Our starting design is an 83-residue minibinder, and its target is a helix-turn-helix domain-containing protein from Lachnospiraceae.

Target sequence: MKSFRETYESLKKGQRDATIAAKANLHKSTLSRIKNEVIPPKRDYLWSLAMALELTMDETDELFSSCGLCMASQYHLTDLEKEREDIIKECISAGKYSVVELDIRLYEAGYQPLGNKGTK

Starting binder: MDERLRELFERFKEEPSPEAAVELEEEVEKYGTKSMIKELLKLFIEYFRKNPESLNEEENAFARQIFYFLYKIRKEWDREDER

Folding the sequences together gives this model.
């Protein structure tokens, strides 16, 4: 199984880290720390990267697996968290990578928006 | 329709920016009610949903910041209403 760094480098297809971090609404240092295994990635970071890289569901699952996580896993998730992530999966499955539209869908269902980090 | 609500929506939908988002947050914290918050969010949802994939970087930043802010305010007020 490839490491997160190897998997991410393959999936980013030559895009710059700064560009991807901006699209994912992640600090550049956060992405660097995840790549260098200084911090374990949160599920929302991986969802944000999947949206920013415009990944398929299979590629997204590969990204999660590279961190020892399961995209469809029930491990450590409440029923509400699973329902929230089903909305995110629907967007990715449909090839709809607008974070604004995703955040609207999450808000309308009563869930926390994905782009909650890095804003003031 | 509340004239204050209309003024806020019109002012910020035409010049969205991170600075505009901060100004809107300040106005909502100062004068906002649950009814005003819900209506303002509805207006911005309708506005941004029209062409979400054509938003520029400043519009995207404004929208994400505003939706997160309004979500937190709504959640806080819902908690206060559980008497």
């Amino acid at each position: 199984m490839k490491s997160f760094r190897e998997t991410y480098e393959s999936l980013k297809k030559g895009q710059r880290d700064a560009t991807i971090a901006a699209k994912a609404n992640l600090h550049k240092s956060t992405l660097s720390r995840i790549k260098n295994e200084v911090i374990p990635p949160k599920r929302d970071y991986l969802w944000s990267l999947a949206m920013a890289l415009e990944l398929t569901m299979d590629e997204t699952d590969e990204l999660f697996s590279s961190c020892g996580l399961c995209m469809a896993s029930q491990y450590h998730l409440t029923d509400l968290e699973k329902e929230r992530e089903d909305i995110i999966k629907e967007c990715i499955s449909a090839g709809k990578y607008s974070v604004v539209e995703l955040d609207i869908r999450l808000y309308e269902a009563g869930y926390q928006p994905l782009g909650n980090k890095g804003t003031k | 329709m509340d004239e204050r609500l209309r003024e806020l929506f019109e002012r910020f939908k035409e010049e969205p920016s991170p600075e505009a988002a901060v100004e809107l947050e300040e106005e909502v914290e100062k004068y906002g009610t649950k009814s005003m918050i819900k209506e303002l969010l509805k207006l911005f949802i309708e506005y941004f949903r029209k062409n979400p994939e054509s938003l520029n970087e400043e519009e995207n930043a404004f929208a994400r910041q505003i939706f997160y802010f309004l979500y937190k305010i709504r959640k806080e007020w819902d908690r206060e209403d559980e008497r």

The binder sits with its third and fourth helices against the target helix carrying Val100, Glu101, Ile104, Tyr107 and Glu108, and its fourth helix also reaches neighboring loops. Every structure and every change in binding here is computed, not measured. Each step modifies the best design so far, which we call the template.

## Step 1: Position 41

We begin with tryptophan in place of the binder's Leu41, which rests against the target's Tyr107. This binder is predicted to grip the target worse. No reliable pose emerges, so we can only suspect that the large ring crowds the tyrosine.

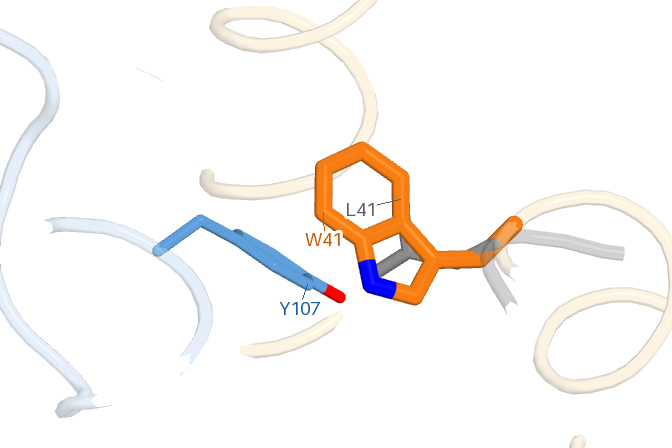
Tryptophan in place of Leu41 beside Tyr107, with the old side chain gray, the new one orange and target residues blue. Throughout, dashed lines are the polar contacts of just the one model drawn; the text follows the consensus of the predictions, so the two can differ.

## Step 2: Position 49

Next comes isoleucine in place of Arg49, which forms salt bridges with the target's Glu101 and Glu108 and touches its Ile104. This version is expected to bind less avidly than the template. Its placement is uncertain, but losing a positive charge beside acidic residues is a plausible cost.

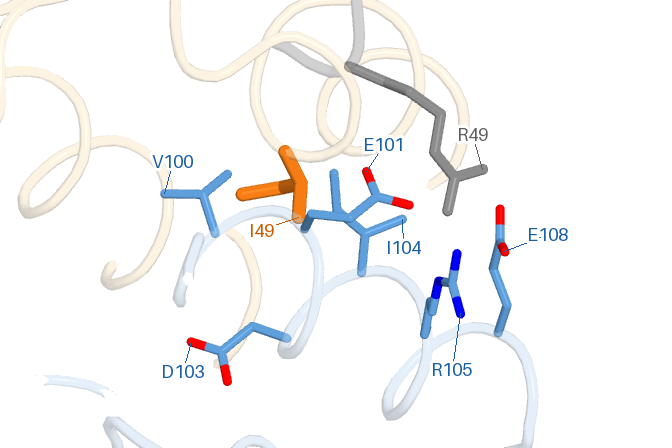
Isoleucine in place of Arg49, laid onto the template's pose near target Glu101, Ile104 and Glu108.

## Step 3: Positions 54, 66, 68 and 78

Now we have lysine in place of Ser54, alanine in place of Ile66, serine in place of Tyr68 and glutamate in place of Asp78. Only Tyr68 has a steady partner, the target's Asn116. The variant is predicted to bind less favorably than the template. With no dependable pose, we cannot single out a cause.

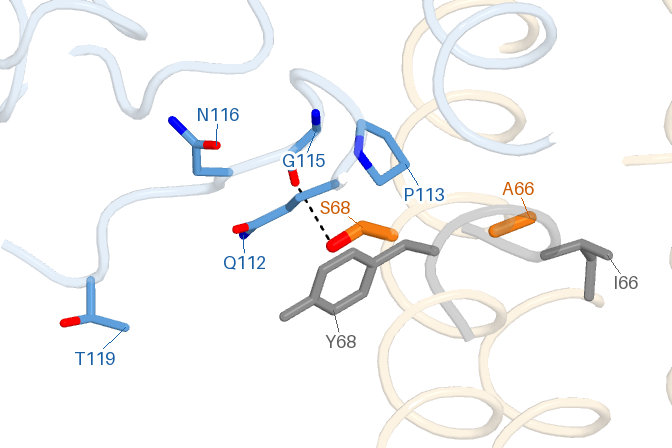
Serine in place of Tyr68 and alanine in place of Ile66, with target Pro113, Asn116 and Thr119.

## Step 4: Position 45

Consider proline in place of Ile45, which lies against the target's Ile104 and Tyr107. Predicted binding is impaired. The pose is unresolved, though proline probably both disturbs the third helix and removes useful hydrophobic surface.

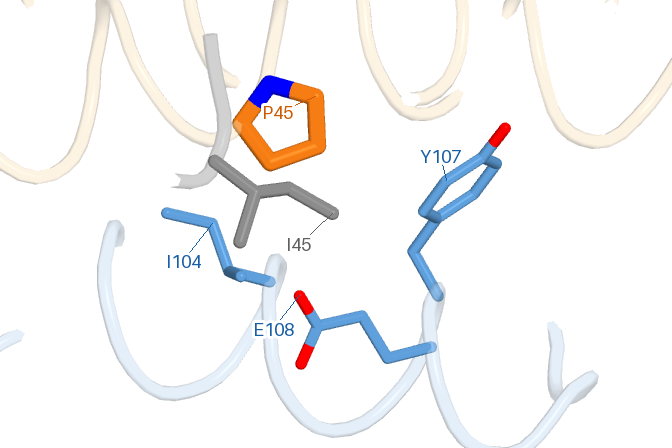
Proline in place of Ile45, with target Ile104, Tyr107 and Glu108.

## Step 5: Position 74

Here we have asparagine in place of Arg74, which leans on the target's Tyr107 and hydrogen-bonds to its side chain and backbone. Computed affinity is on par with the template's. Arginine may be dispensable, but without a trustworthy pose that reading is tentative, and we keep it.

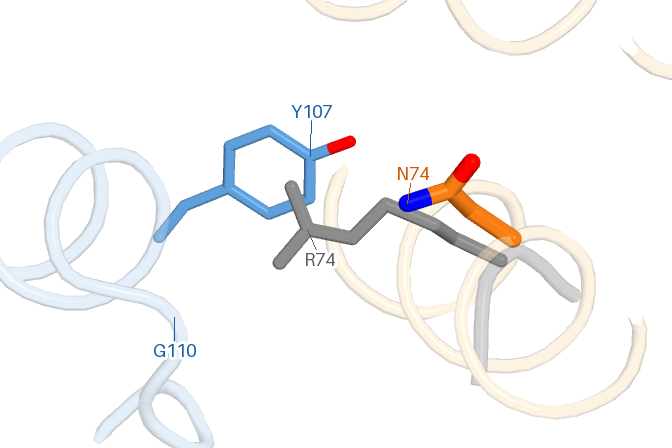
Asparagine in place of Arg74, laid onto the template's pose near target Tyr107 and Gly110.

## Step 6: Position 49

We return to the partner of the target's Glu101 and Glu108, with glutamine in place of Arg49. The prediction classes this mutation as affinity-reducing, and the pose is again unclear. Polar glutamine and nonpolar isoleucine both fall short, suggesting that the charge matters.

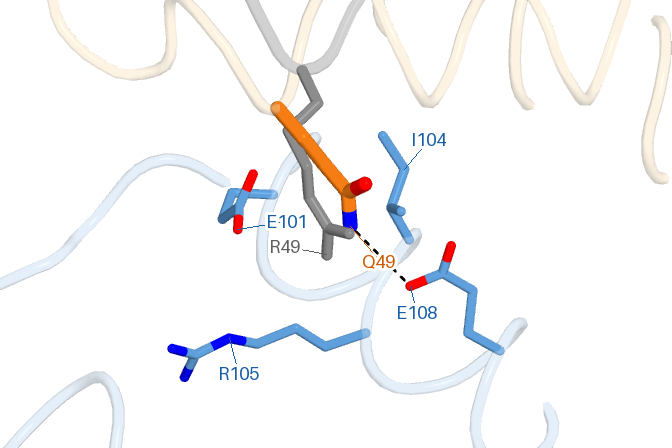
Glutamine in place of Arg49, with target Glu101, Ile104 and Glu108.

## Step 7: Position 64

Take alanine in place of Arg64, which touches the target's Asn25 and Val99. This binder is predicted to grip better, and becomes the template.

Ala64 settles against the target's Val100. The binder's Phe44 picks up Val100 and Ile104, and its Asn60 hydrogen-bonds to Ser98. Meanwhile its Leu41 leaves Tyr107, and its Arg49 releases Glu101 and Ile104. Shedding a long side chain apparently lets the helices reseat.

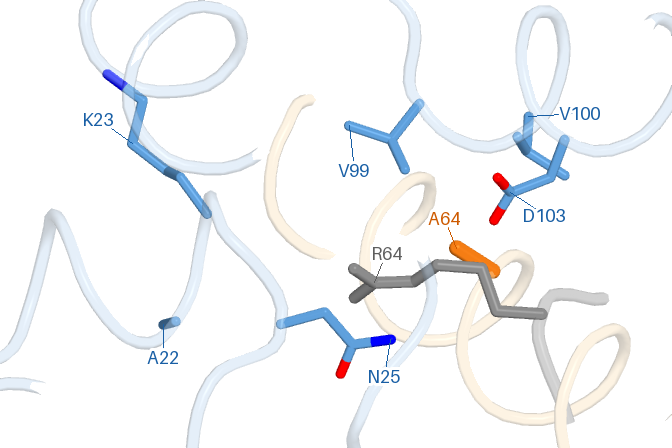
Alanine in place of Arg64, with target Asn25, Val99 and Val100.

## Step 8: Positions 52, 60, 68 and 69

This step combines lysine in place of Pro52, leucine in place of Asn60, serine in place of Tyr68 and serine in place of Phe69. Pro52 touches the target's Glu101, and Asn60 hydrogen-bonds to its Ser98 and the backbone of Val99 and Val100. Tyr68 lies along the target's Pro113, Gly115 and Asn116, while Phe69 has no steady partner.

The variant is expected to bind far more avidly, and we carry all four mutations forward. Lys52 forms a salt bridge with the target's Glu101, Ser68 hydrogen-bonds to Asn25, Ser69 hydrogen-bonds to Thr119, and Leu60 only grazes Val100. The binder's Leu41 regains Tyr107, and its Phe48 meets Val100 and Glu101 as its Phe44 withdraws.

Small polar residues seem to suit these loops, but no single mutation earns the credit. Notice that Ser68 also appears in step 3, with the opposite outcome.

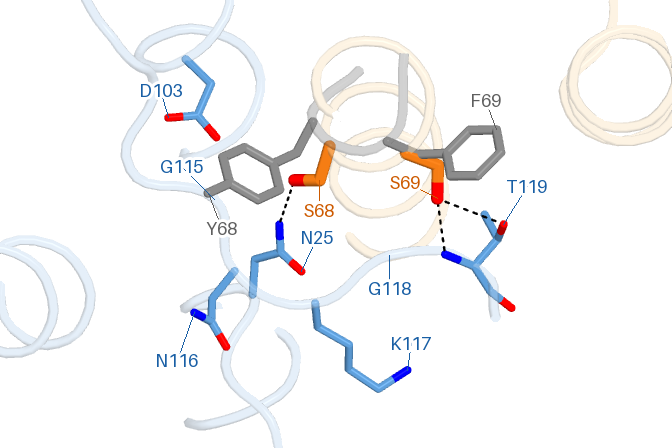
Serines in place of Tyr68 and Phe69, with target Asn25, Asn116 and Thr119.

## Step 9: Positions 48, 62, 65 and 75

Next are isoleucine in place of Phe48, leucine in place of Phe62, leucine in place of Gln65 and arginine in place of Lys75. Phe48 covers the target's Val100, Glu101 and Ile104, and Gln65 meets its Gly118 and Thr119. Phe62 and Lys75 merely brush its Thr119 and Gln112, respectively.

The modelled complex is far less favorable. Leu65 adds the target's Lys117 and Arg75 hydrogen-bonds to Gln112, but Ile48 loses Glu101, and the binder's Ala61 and Ala64 part from Ala22 and Asn25. Those losses may outweigh the gains, though we cannot apportion blame.

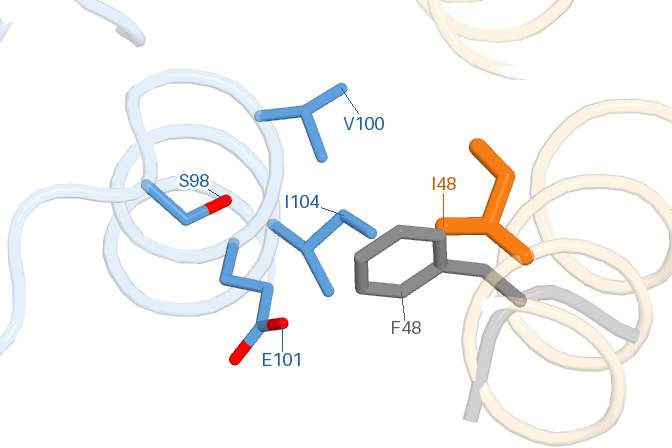
Isoleucine in place of Phe48, with target Val100, Glu101 and Ile104.

## Step 10: Positions 41, 57, 65 and 67

Now come methionine in place of Leu41, lysine in place of Glu57, phenylalanine in place of Gln65 and isoleucine in place of Phe67. On the target, Leu41 touches Tyr107, Glu57 skims Lys23, Gln65 meets Gly118 and Thr119, and Phe67 spans Asp103, Ile104, Tyr107 and Pro113. Predicted binding is severely impaired, with no reliable pose. Losing the broad ring at 67 is one candidate among several.

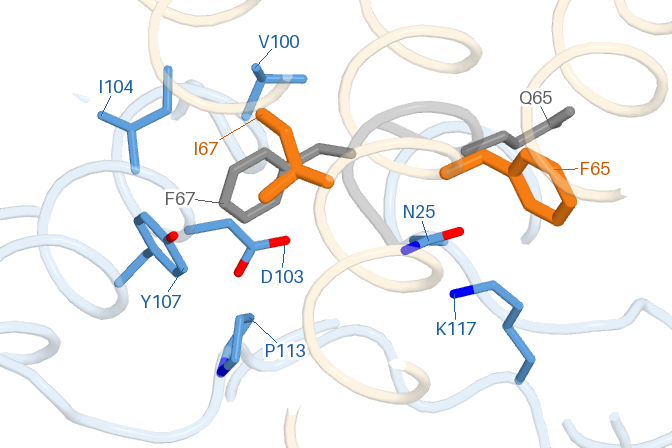
Isoleucine in place of Phe67 and phenylalanine in place of Gln65, with target Ile104, Tyr107 and Lys117.

## Step 11: Positions 66, 67, 68 and 71

We try serine in place of Ile66, methionine in place of Phe67, tryptophan in place of Ser68 and glutamine in place of Tyr71. Ile66 touches the target's Thr119 and Ser68 bonds to its Asn25, while both aromatics contact its Tyr107 and Pro113. Computed affinity declines steeply. No clear pose emerges, perhaps because so much of the fourth helix's binding face changes at once.

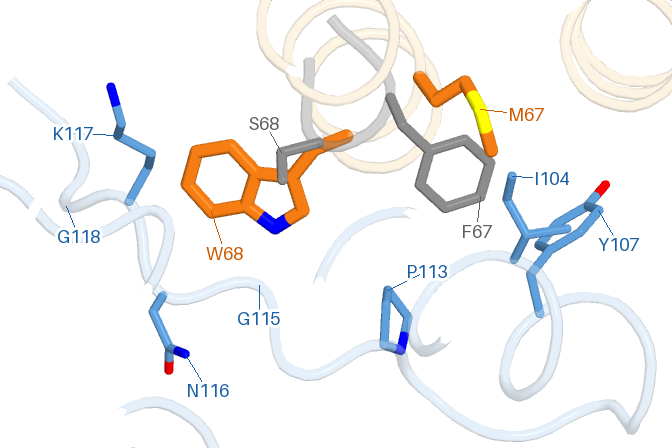
Tryptophan in place of Ser68 and methionine in place of Phe67, with target Tyr107, Pro113 and Asn116.

## Step 12: Position 41

Here is methionine in place of Leu41 alone, beside the target's Tyr107. It is predicted to be strongly affinity-reducing. Met41 still touches that tyrosine, but the binder's Gln65 and Ile66 lose the target's Gly118–Thr119 stretch, even as its Glu25 gains Thr119. The local contacts do not explain so large a drop. This mutation could, however, account for step 10 by itself.

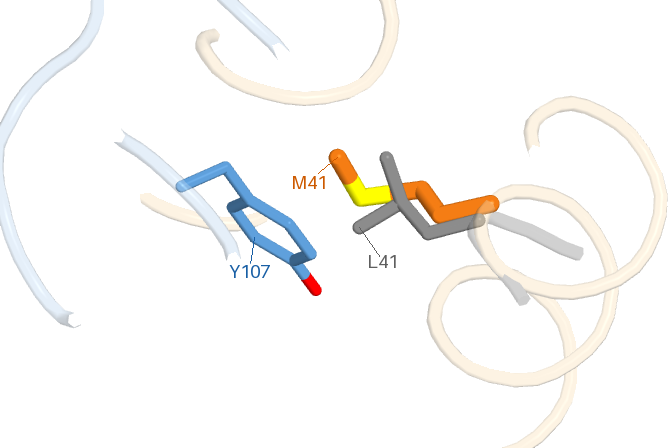
Methionine in place of Leu41, beside target Tyr107.

## Step 13: Position 36

Consider aspartate in place of Met36, which has no steady contact with the target. The binder is modelled to grip better, and becomes the template. Asp36 makes no steady contact either, although the binder's Glu25 gains the target's Thr119. Aspartate may stabilize the start of the third helix, but the contacts leave the cause open.

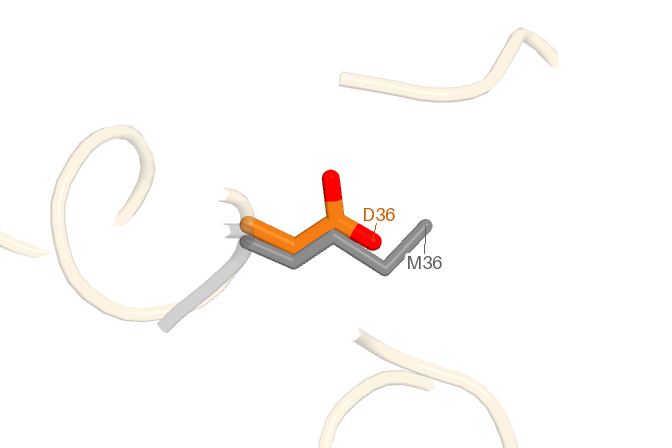
Aspartate in place of Met36, with no target residue close enough to draw.

## Step 14: Position 74

Next is lysine in place of Arg74, which hydrogen-bonds to the target's Tyr107. This binder is expected to bind about as avidly as the template, which we keep. Lys74 rests on the tyrosine without that bond. As in step 5, the bond seems to contribute little.

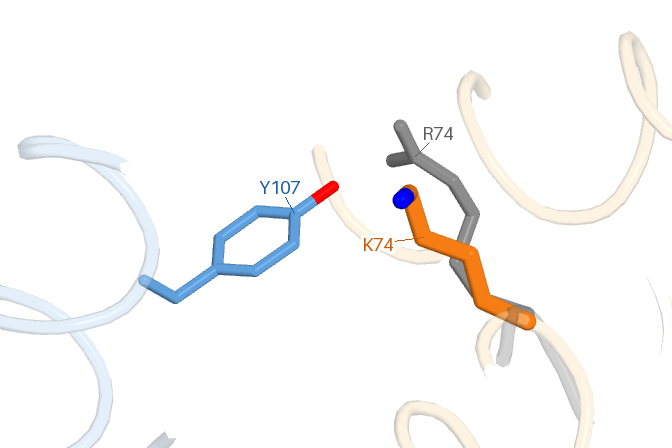
Lysine in place of Arg74, beside target Tyr107.

## Step 15: Positions 25, 27, 49 and 65

This step brings lysine in place of Glu25, aspartate in place of Glu27, lysine in place of Arg49 and glutamate in place of Gln65. Glu25 and Gln65 both contact the target's Thr119, Arg49 pairs with its Glu108, and Glu27 has no steady partner.

In simulations, predicted binding is far less favorable. Lys49 preserves the salt bridge, but Lys25 loses contact, Glu65 shifts to the target's Lys117, and the binder's Ile66 and Ser69 let go of Thr119. Releasing that threonine is a likely cost, whichever mutation causes it.

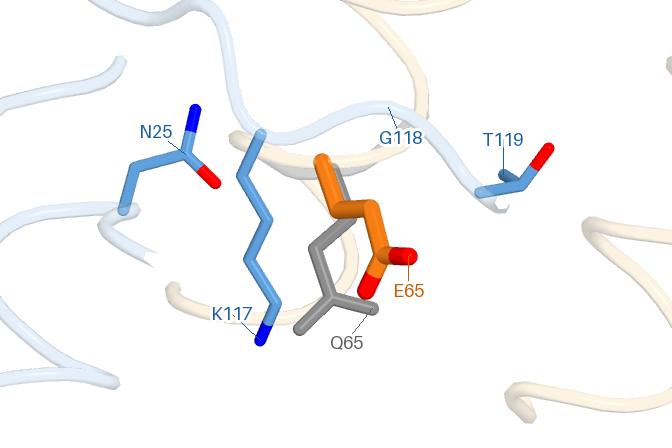
Glutamate in place of Gln65, with target Lys117, Gly118 and Thr119.

## Step 16: Position 64

Now we have asparagine in place of Ala64, which sits against the target's Asn25 and Val100 and hydrogen-bonds to Asn25 through its backbone. Predicted binding is sharply impaired. Asn64 touches both residues but loses the bond, while the binder's Lys75 gains one to Gln112. Since arginine also trails alanine here, space is probably tight.

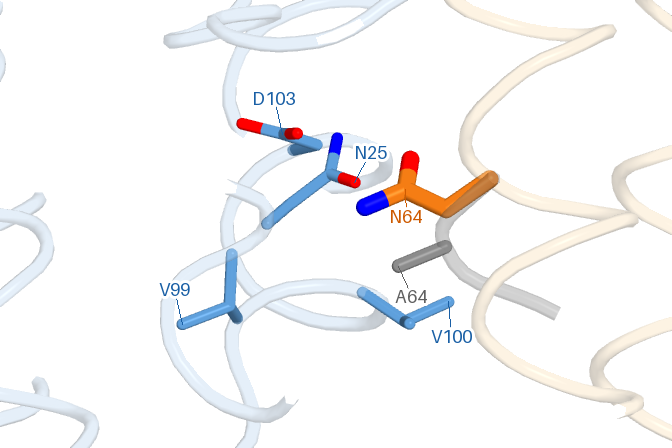
Asparagine in place of Ala64, with target Asn25 and Val100.

## Step 17: Positions 25, 62, 64 and 67

Take glutamine in place of Glu25, methionine in place of Phe62, serine in place of Ala64 and valine in place of Phe67. Glu25 bonds to the target's Thr119, which Phe62 grazes. Ala64 meets its Asn25 and Val100, and Phe67 covers its Ile104 and Tyr107. Computed affinity falls far below the template's. The pose is uncertain, so the changes at 64 and 67 remain only suspects.

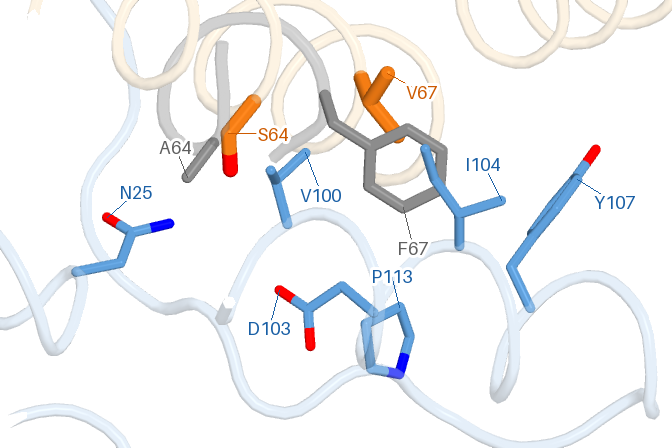
Valine in place of Phe67 and serine in place of Ala64, laid onto the template's pose near target Asn25, Val100 and Ile104.

## What the target asks for

Our best design is the template from step 13, carrying Asp36, Lys52, Leu60, Ala64, Ser68 and Ser69. It is predicted to bind far better than the start, with a confidently modelled interface.

Final binder: MDERLRELFERFKEEPSPEAAVELEEEVEKYGTKSDIKELLKLFIEYFRKNKESLNEEELAFAAQIFSSLYKIRKEWDREDER

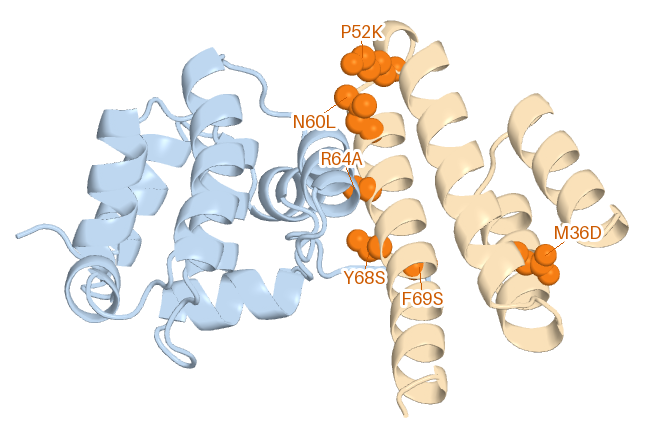
The final complex, with the target pale blue, the binder pale orange and the side chains that differ from the start as orange spheres.

The predictions favor hydrophobic cover for the target's Val100, Ile104, Tyr107 and Pro113, supplied by the binder's Leu41, Ile45, Phe48, Phe67 and Tyr71, although those aromatics are only ever replaced alongside other mutations. They favor positive charges at binder positions 49 and 52, facing the target's Glu108 and Glu101. Near the target's Asn25 and Thr119, they favor alanine at binder position 64 and, as part of a group, serines at 68 and 69, with Glu25, Gln65 and Ile66 also holding the threonine. Binder position 74 seems tolerant, and aspartate is preferred to methionine at 36, away from the interface.

On the binder, the predictions warn against tryptophan or methionine at 41, proline at 45, a neutral residue at 49, bulk at 64, and combinations that release the target's Asn25 or Thr119.